Minibinder swaps against a Bacillus dTMP kinase

The surface that the binder covered on this Bacillus dTMP kinase was made of two neighbouring loops and a helix near the end of the chain, together with the tail that follows it. It offered exposed backbone, some charged groups and several hydrophobic side chains. The binder was a helical miniprotein of 86 residues. Every structure and binding outcome described here was computed, and none was measured.

Target sequence: MIICSIEAIDGAGKTTVFERLKEDRDINGGSLHIEYARFPTNDFYQKYKRLNKPSGDVFLNLHNDDKRSLVESARSRGVDLLICDRGDVTQTVYNGQCSKDTMYSDLVIFLKTSVETAMKRIAYRGREDIYGFETEDKLKHIANGYLKVLNQSDYRGRYIEVITDNKTPTEVYKEVKGYVISFLSRKYAIIGKEWWGNSF

Starting binder: MSEREENRAALERILREVERAVREGGDLDELKRIAREAKRRFRGNPELLEIIRALSFAIDFGFLLDDFEERAREVERALRRELRKL

Backbone model:
């Protein structure tokens, strides 16, 4: 199973890209079994409320169990590609860690949005930030967190930046779609794997 | 019929349908069904599953990328190699 996650700060347009992937008939409805997940799941939120909003290690374990359970279930059902709205990178940025046995994205699509652009998009929506990340300083801190995590050796060959500043949602989506298809094209190439070990 | 004989028959069927699709450029709906069934049958065999996933990619994206025939021929070669092991 290939895991592809879409990662971004708030205000980057991540939800629009994710929903367009789910609706795209070039990607879906074929022979590849593709599933879509958002983290945290509804099951996470139900458990979080039932446990009276735990903190510390219990909170981190709840995030780990949410991801591990979904990923293991998808693999056992024979899913070929799991496309995730946030995943292991976001958990590492916000919660300090996500082990490889919990979730390990094969491809990370990072929607790179300037804090200025993100702030304008948040203000245009008129929505309140329920997690307190609406200030420019807080959003800068989180954006730097993503860059720090993605520049670690574990991610340096496995993420692609898509700049969203001064682009339409359609332009951003076309780039993301192209990168996803291109990655799958390389992963499912038999020639490179067969050439070194087999006769023709 | 043994499991080995059933697997051989399934691979030969897949190979015939891939060859037909390359030759005729025909309806891929049957090839899609065959690939989905094959992924279920060979779920416990990583080498065969990888070949069938490559077939699935060729079906889904090979015409969009203008490389269906190239990818399908690579799948044919890989399937023939696996048949020789049986």
């Amino acid at each position: 199973m290939i895991i592809c996650s879409i990662e971004a700060i708030d205000g980057a347009g991540k939800t629009t890209v994710f929903e367009r992937l789910k609706e795209d008939r070039d990607i879906n409805g074929g022979s590849l079994h593709i599933e879509y997940a958002r983290f945290p799941t509804n099951d996470f939120y139900q458990k979080y409320k039932r446990l009276n909003k735990p903190s510390g290690d219990v909170f981190l374990n709840l995030h780990n169990d949410d991801k591990r359970s979904l990923v293991e279930s998808a693999r056992s059902r024979g899913v070929d590609l799991l496309i995730c709205d946030r995943g292991d990178v976001t958990q590492t940025v916000y919660n300090g860690q996500c082990s490889k046995d919990t979730m390990y994205s094969d491809l990370v699509i990072f929607l790179k949005t300037s804090v200025e652009t993100a702030m304008k998009r948040i203000a245009y929506r008129g929505r309140e930030d329920i997690y307190g990340f609406e200030t420019e300083d807080k959003l800068k801190h989180i954006a730097n967190g993503y860059l720090k995590v993605l520049n670690q050796s574990d991610y340096r060959g496995r993420y692609i930046e898509v700049i969203t500043d001064n682009k339409t949602p359609t332009e951003v989506y076309k780039e993301v779609k192209g990168y996803v298809i291109s990655f799958l094209s390389r992963k499912y190439a038999i020639i490179g794997k067969e050439w070194w070990g087999n006769s023709f | 019929m043994s499991e080995r004989e059933e697997n051989r028959a399934a691979l030969e069927r897949i190979l015939r349908e891939v060859e037909r699709a390359v030759r005729e450029g025909g309806d891929l709906d049957e090839l899609k069904r065959i690939a989905r069934e094959a992924k279920r049958r060979f779920r416990g065999n990583p080498e065969l599953l990888e070949i069938i996933r490559a077939l699935s990619f060729a079906i889904d994206f090979g015409f969009l990328l203008d490389d269906f025939e190239e990818r399908a021929r690579e799948v044919e070669r890989a399937l023939r190699r696996e048949l020789r092991k049986l």

The binder's third helix lay across the site, flanked by its second and fourth. Each mutant combined several swaps in the binder and was compared with the working design, the best one up to that point.

The first mutant changed Lys32 to Gln, Ile51 to Tyr, Ser56 to Tyr and Arg81 to Lys. Lys32 had rested against target Gly30 and Ser31, while Ser56 hydrogen-bonded to target Ser31 and lay against Leu32. Ile51 had grazed the target's Ile190, and Arg81 had formed a salt bridge with its Glu194. The mutant scored far below the working design and was dropped. No reliable binding position was predicted. A tyrosine may have been too bulky for the close fit at position 56, though the other swaps could have contributed.

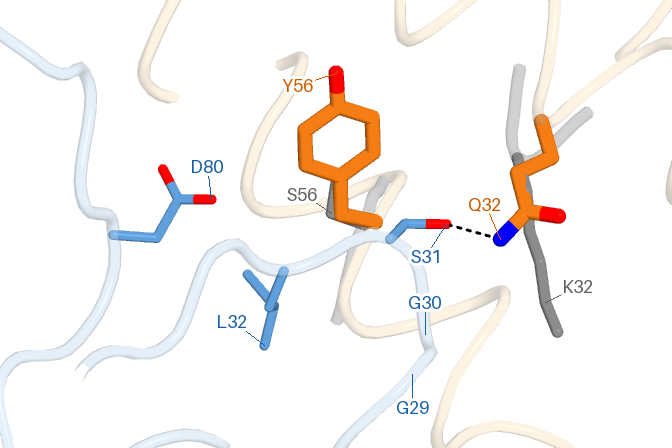
Ser56 to Tyr and Lys32 to Gln near target Gly30, Ser31 and Leu32, with old side chains gray, new ones orange and target residues blue. The close-ups each come from a single predicted structure, whose polar contacts are dashed; the text goes by what most predictions agree on, which may be fewer bonds.

The second mutant paired Arg43 to Ile with Arg81 to Lys. Arg43, in a binder loop, had hydrogen-bonded to the backbone of target Ser76, and Arg81 had bridged to target Glu194. This one scored above the working design and replaced it. Ile43 settled against target Gly78, while Lys81 only brushed target Trp195, and the salt bridge from binder Glu50 to target Lys193 also went. A branched hydrophobic side chain can cover the backbone that a glycine leaves exposed, which may explain the gain, although neither swap was tested alone.

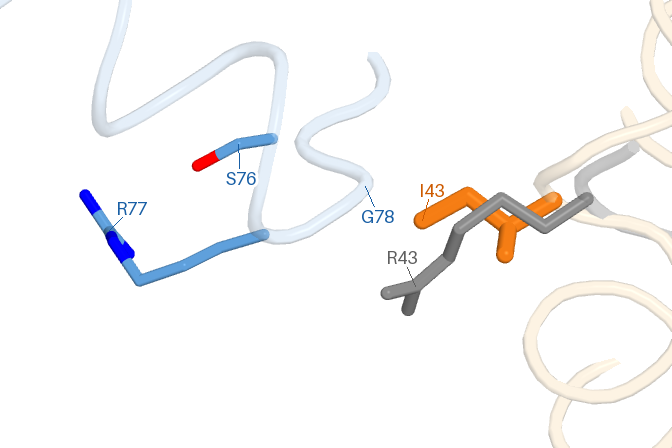
Arg43 to Ile beside target Ser76, Arg77 and Gly78.

Next came Phe61 to Asn and Leu64 to Tyr, both on the third helix. Phe61 had sat against target Ile27, Leu32 and Ile181, and Leu64 had just reached Ile181. The result was far below the working design. Asn61 kept only a faint touch on target Ile181, Tyr64 found no lasting partner, and binder Ile59 and Leu65 lost their contacts. A small polar amide was probably a poor substitute for a ring among hydrophobic side chains.

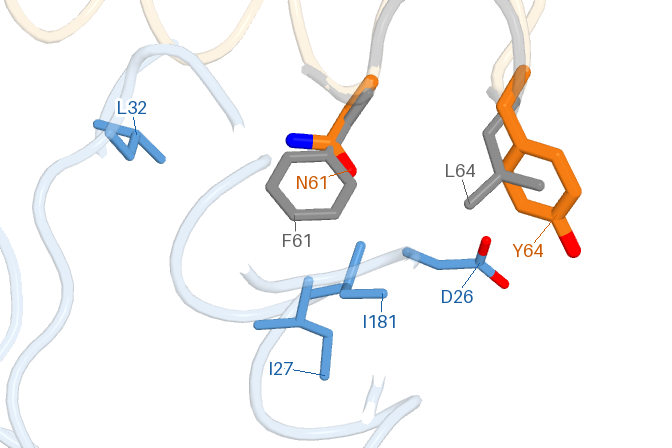
Phe61 to Asn and Leu64 to Tyr near target Ile27, Leu32 and Ile181.

Arg53 to Ser was tried with Asp60 to Ala. On the target, Arg53 had made a salt bridge with Asp80, bonded to the backbone of Val79 and leaned on Tyr188. Asp60 had accepted hydrogen bonds from the backbone of target Ser31 and Leu32. The pair scored far below the working design. Ser53 still bonded to target Asp80 and touched Tyr188, but carried no charge, and Ala60 hardly reached the loop. Binder Arg36 and Lys39 also lost their bonds to that loop. Two polar anchors were removed together, so either or both could account for the drop.

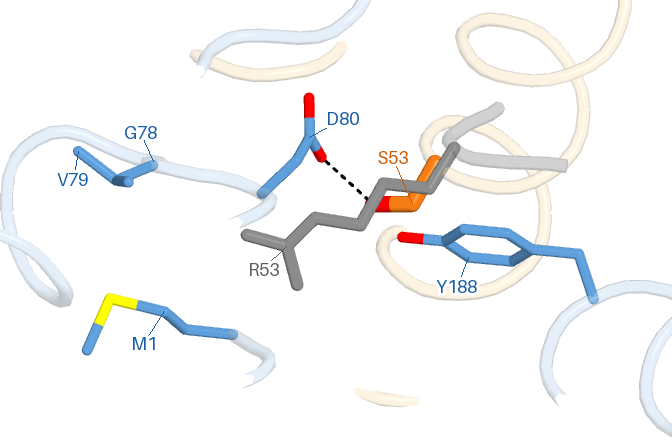
Arg53 to Ser near target Val79, Asp80 and Tyr188.

Another mutant combined Ser56 to Tyr, Phe57 to His and Ala78 to Tyr. Ser56 had fitted against target Ser31 and Leu32, Phe57 had covered target Leu184, Ser185 and Tyr188, and Ala78 had no consistent contact. It fell far below the working design, and the prediction could not place it with any confidence. That had now happened to both mutants carrying Tyr56, which fitted the idea of crowding. The more polar His57 may also have suited its largely hydrophobic patch poorly.

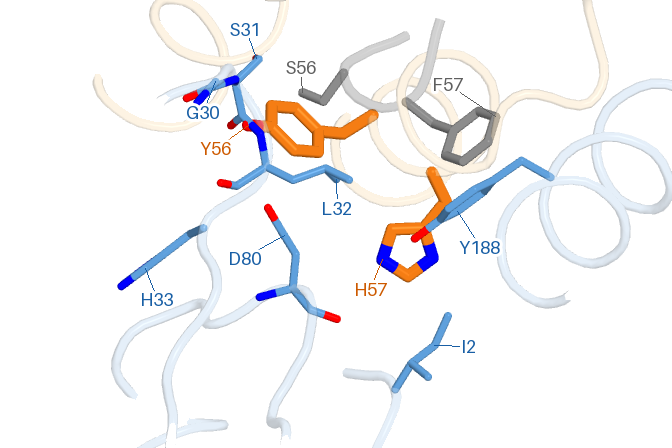
Phe57 to His and Ser56 to Tyr, laid onto the earlier design's pose, near target Ser31, Leu32 and Tyr188.

The sixth mutant made Glu6 to Arg, Phe63 to Arg and Glu76 to Met, at positions with no regular hold on the target. It scored above the working design, and all three swaps were carried forward. The new side chains stayed off the target too, and the only addition was a hydrogen bond from binder Arg36 to the backbone of target Gly29. The contacts did little to explain the gain, which may have come from the binder's own fold or its more positive charge.

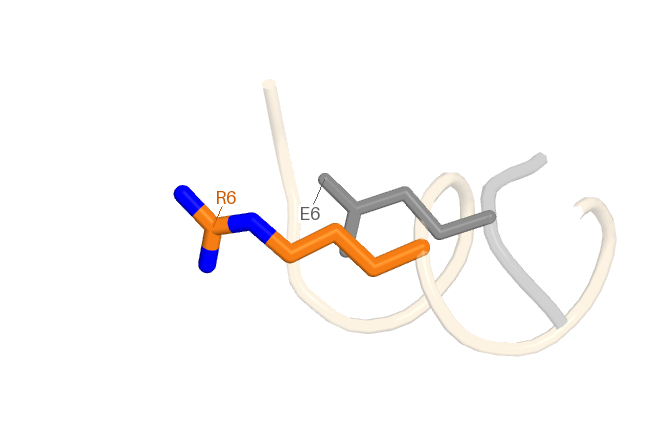
Glu6 to Arg, with no target residue close enough to be drawn.

Phe61 to Leu, Arg71 to Gln and Val75 to Ala followed. Phe61 had been in contact with target Ile27 and Ile181, Arg71 had hydrogen-bonded to target Ser185, and Val75 had no stable partner. This mutant landed far below the working design. No dependable complex emerged, so its contacts could not be read. Leucine is hydrophobic but smaller than phenylalanine, and glutamine is shorter than arginine, so lost reach at either site was a plausible cause.

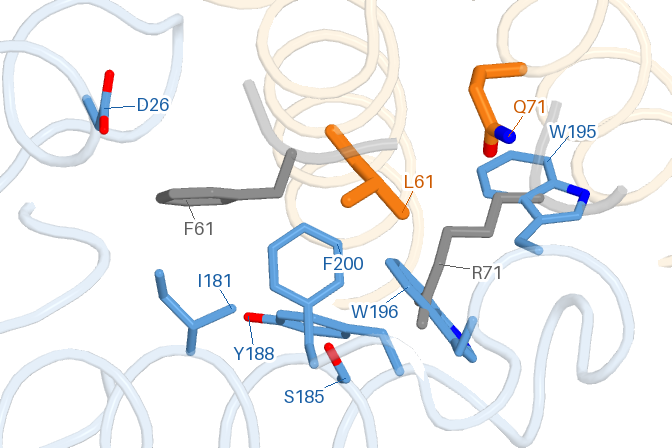
Phe61 to Leu and Arg71 to Gln near target Ile181, Ser185 and Tyr188.

The eighth mutant carried Ile52 to Met, Ile59 to Ala, Leu64 to Glu and Glu82 to Gln. Of the old residues, only Ile59 had kept a contact, with target Ser31. The set scored above the working design and was adopted whole. Ala59 no longer touched the target, but binder Arg36 now lay against Ser31 and the backbone of binder Ser56 bonded to it. Binder Ala54 also met target Ile190, while a few other contacts lapsed. Trimming position 59 may have let the target loop seat more closely, though no mutant isolated that swap. Glu64 ended up near the like-charged target Asp26, so it may simply have been tolerated.

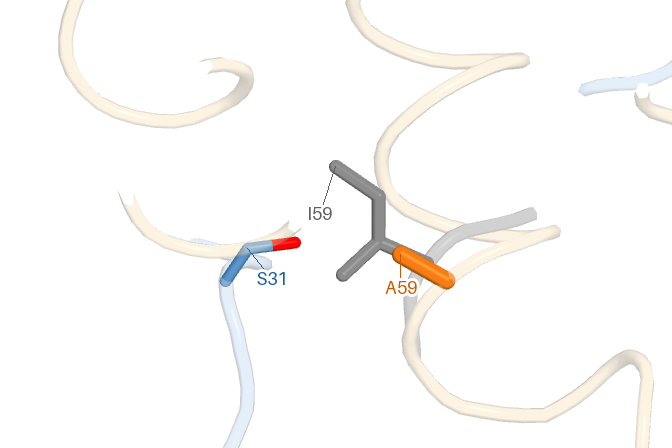
Ile59 to Ala beside target Ser31.

Ala35 to Ser, Phe57 to Tyr and Phe61 to Ile were then made together. On the target, Ala35 had skimmed Ser31, Phe57 had rested on Leu184 and Ser185, and Phe61 had spanned Leu32 and Ile181. They scored far below the working design. Ser35 behaved much as alanine had, and Tyr57 kept the old contacts and added target Tyr188, but Ile61 lost its hold. That made position 61 the likeliest cause and suggested that hydrophobic character alone was not enough there.

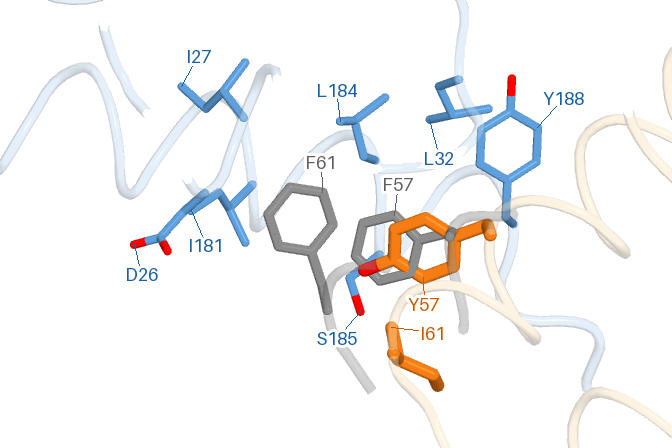
Phe57 to Tyr and Phe61 to Ile near target Leu32, Ile181, Leu184 and Tyr188.

The tenth mutant changed Arg36 to Tyr, Ile43 to Ala and Glu74 to Gln. Arg36 had bonded to the backbone of target Gly30 and touched Ser31, Ile43 had covered target Arg77 and Gly78, and Glu74 had lain against target Ile190. It came in below the working design. Tyr36 only grazed target Ser31, Ala43 lost contact, and Gln74 moved to target Ile191. New contacts elsewhere, including a restored salt bridge from binder Glu50 to target Lys193, apparently did not make up for the looser grip on both loops.

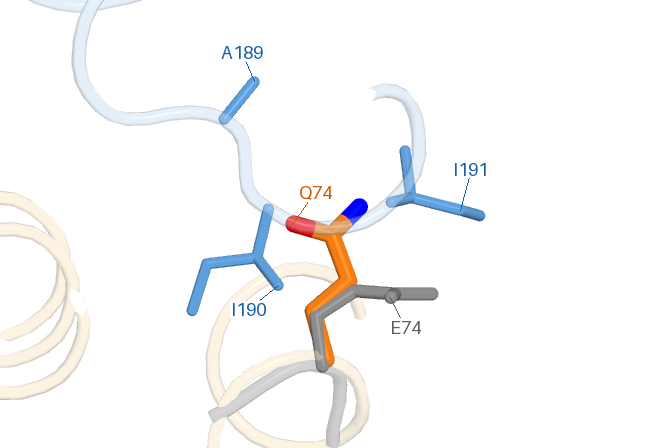
Glu74 to Gln near target Ala189, Ile190 and Ile191.

Ile43 to Pro was combined with Arg71 to Glu and Arg77 to Ala. Ile43 had sat on the target's Arg77 and Gly78, Arg71 had bonded to the backbone of target Ser185, and the binder's own Arg77 had touched target Phe200. The mutant scored far below the working design. Pro43 and Ala77 made no lasting contact, and Glu71 turned to the target's tail, bonding to the backbone of Ile190 and Ile191. Binder Phe61 slipped from target Leu32 toward Leu184. The new bonds seem to have been a poor trade for the original anchors.

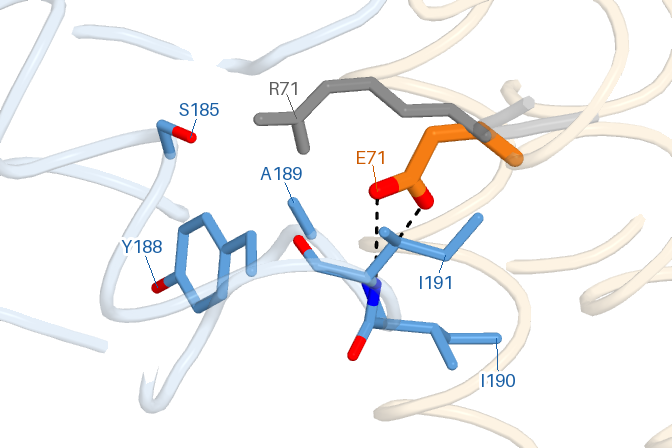
Arg71 to Glu near target Ser185, Ala189, Ile190 and Ile191.

Phe61 to Ala, Arg71 to His and Arg84 to His made up the twelfth mutant. Phe61 had joined target Leu32 and Ile181, Arg71 had held target Ser185, and Arg84 had no regular partner. The outcome was again far below the working design. The binder shifted on the target, with Ala61 out of contact and His71 against target Ala189 and Ile191. Like Glu71, the histidine had left Ser185 for the tail, hinting that arginine's length and hydrogen-bond donors helped to fix the binder's position. Losing the ring at 61 could equally have caused the shift.

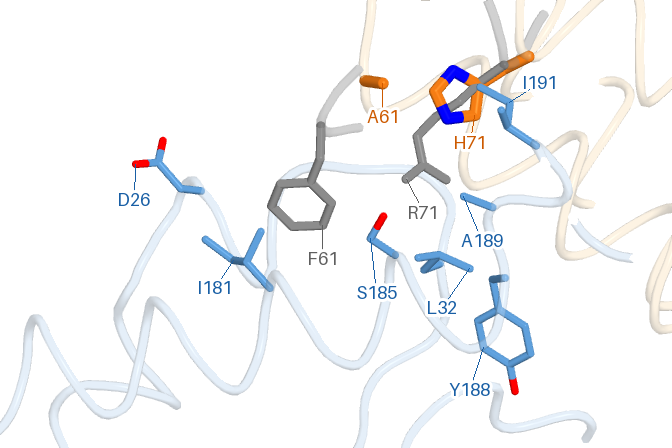
Arg71 to His and Phe61 to Ala near target Leu32, Ile181, Ser185 and Ile191.

Lys39 to Arg, Ser56 to Ala and Leu65 to Trp came next. Lys39 had bridged to target Asp80 and bonded to the backbone of Ser31. Ser56 had bonded to target Ser31 through both side chain and backbone, and Leu65 had lightly touched target Ile181 and Ser185. This combination scored far below the working design. Arg39 kept the old interactions and added target His33 and Gly78, and Trp65 lay against target Ile181 and Ser182. Ala56, however, lacked the hydroxyl bond, and binder Phe61 lost target Leu32. The missing hydroxyl, or displacement by the larger side chains, may have outweighed the additions.

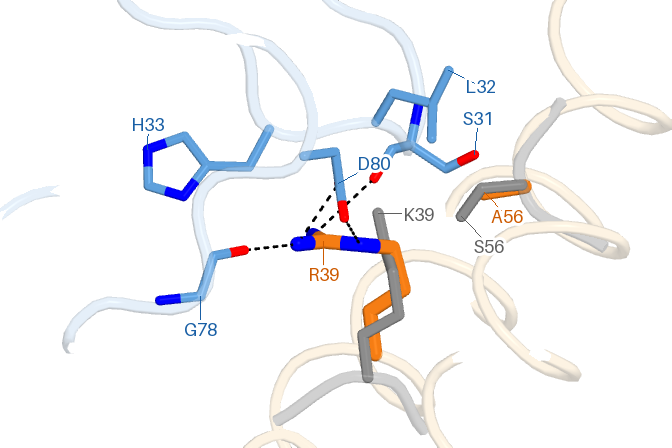
Lys39 to Arg and Ser56 to Ala near target Ser31, His33, Gly78 and Asp80.

The fourteenth mutant paired Ala54 to Asp with Phe61 to Val. Ala54 had touched target Ile190, and Phe61 target Leu32 and Ile181. It finished far below the working design. No trustworthy arrangement of the two proteins was found. Aspartate would put a charge against a hydrophobic side chain, and valine was probably too short to stand in for the ring, so either swap could have been responsible.

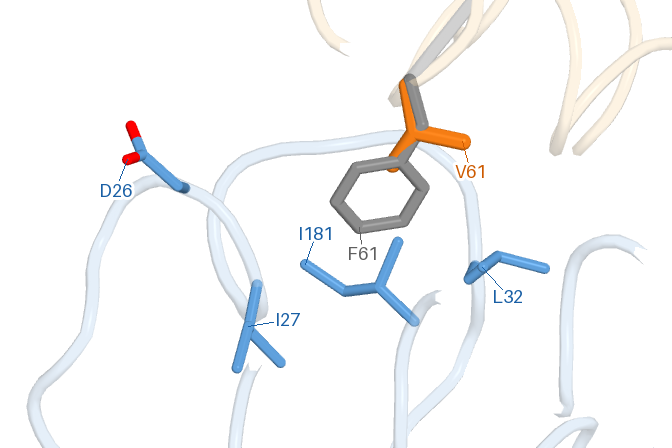
Phe61 to Val, laid onto the earlier design's pose, near target Ile27, Leu32 and Ile181.

Leu49 to Ile, Ser56 to Met and Leu79 to Val were also tried. Neither leucine had a persistent target contact, whereas Ser56 had been doubly bonded to target Ser31 and close against Leu32. The mutant scored below the working design. Met56 kept the backbone bond and both neighbours but lost the side-chain bond. The binder moved, and its Arg36 and Lys39 let go of the backbone at target Gly30 and Ser31. Together with the tyrosine and alanine mutants, this suggested that position 56 called for both small size and a hydroxyl.

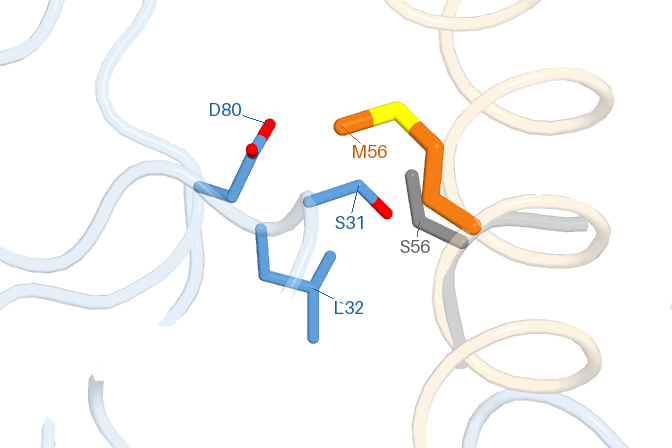
Ser56 to Met near target Ser31, Leu32 and Asp80.

The best design overall was the eighth mutant, which scored far above the starting binder and had a confidently predicted interface. It carried Glu6 to Arg, Arg43 to Ile, Ile52 to Met, Ile59 to Ala, Phe63 to Arg, Leu64 to Glu, Glu76 to Met, Arg81 to Lys and Glu82 to Gln.

Final binder: MSERERNRAALERILREVERAVREGGDLDELKRIAREAKRRFIGNPELLEIMRALSFAADFGRELDDFEERAREVMRALRKQLRKL

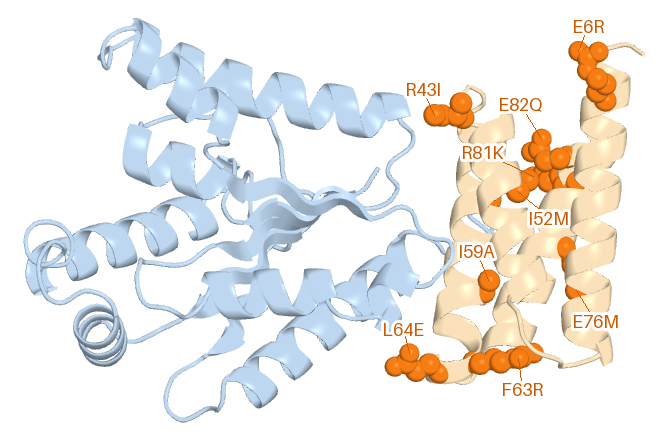
The whole final complex, with the target pale blue, the binder pale orange and side chains that differ from the start as orange spheres.

Because swaps always came in groups, the preferences at single positions remained inferences. Along the target's Gly30 to Leu32 loop, the predictions favored polar binder side chains that could bond to it: Arg36, Lys39, a small Ser56 and Asp60, with alanine beside them at 59. They favored positive charge from binder Lys39 and Arg53 at target Asp80, and a branched hydrophobic Ile43 over target Arg77 and Gly78. On the hydrophobic side, they favored binder Phe61 between target Leu32 and Ile181, Phe57 on target Leu184, and the long Arg71 reaching target Ser185. Target Ile190 was covered largely by the binder's nonpolar Ile51, Ala54, Val75 and Ala78.

The changes to avoid, on these predictions, were anything smaller than phenylalanine at binder position 61, bulk or loss of the hydroxyl at 56, replacement of Arg71, and removal of Arg53 and Asp60 together. Extra contacts at the margins did not rescue mutants that gave up those anchors.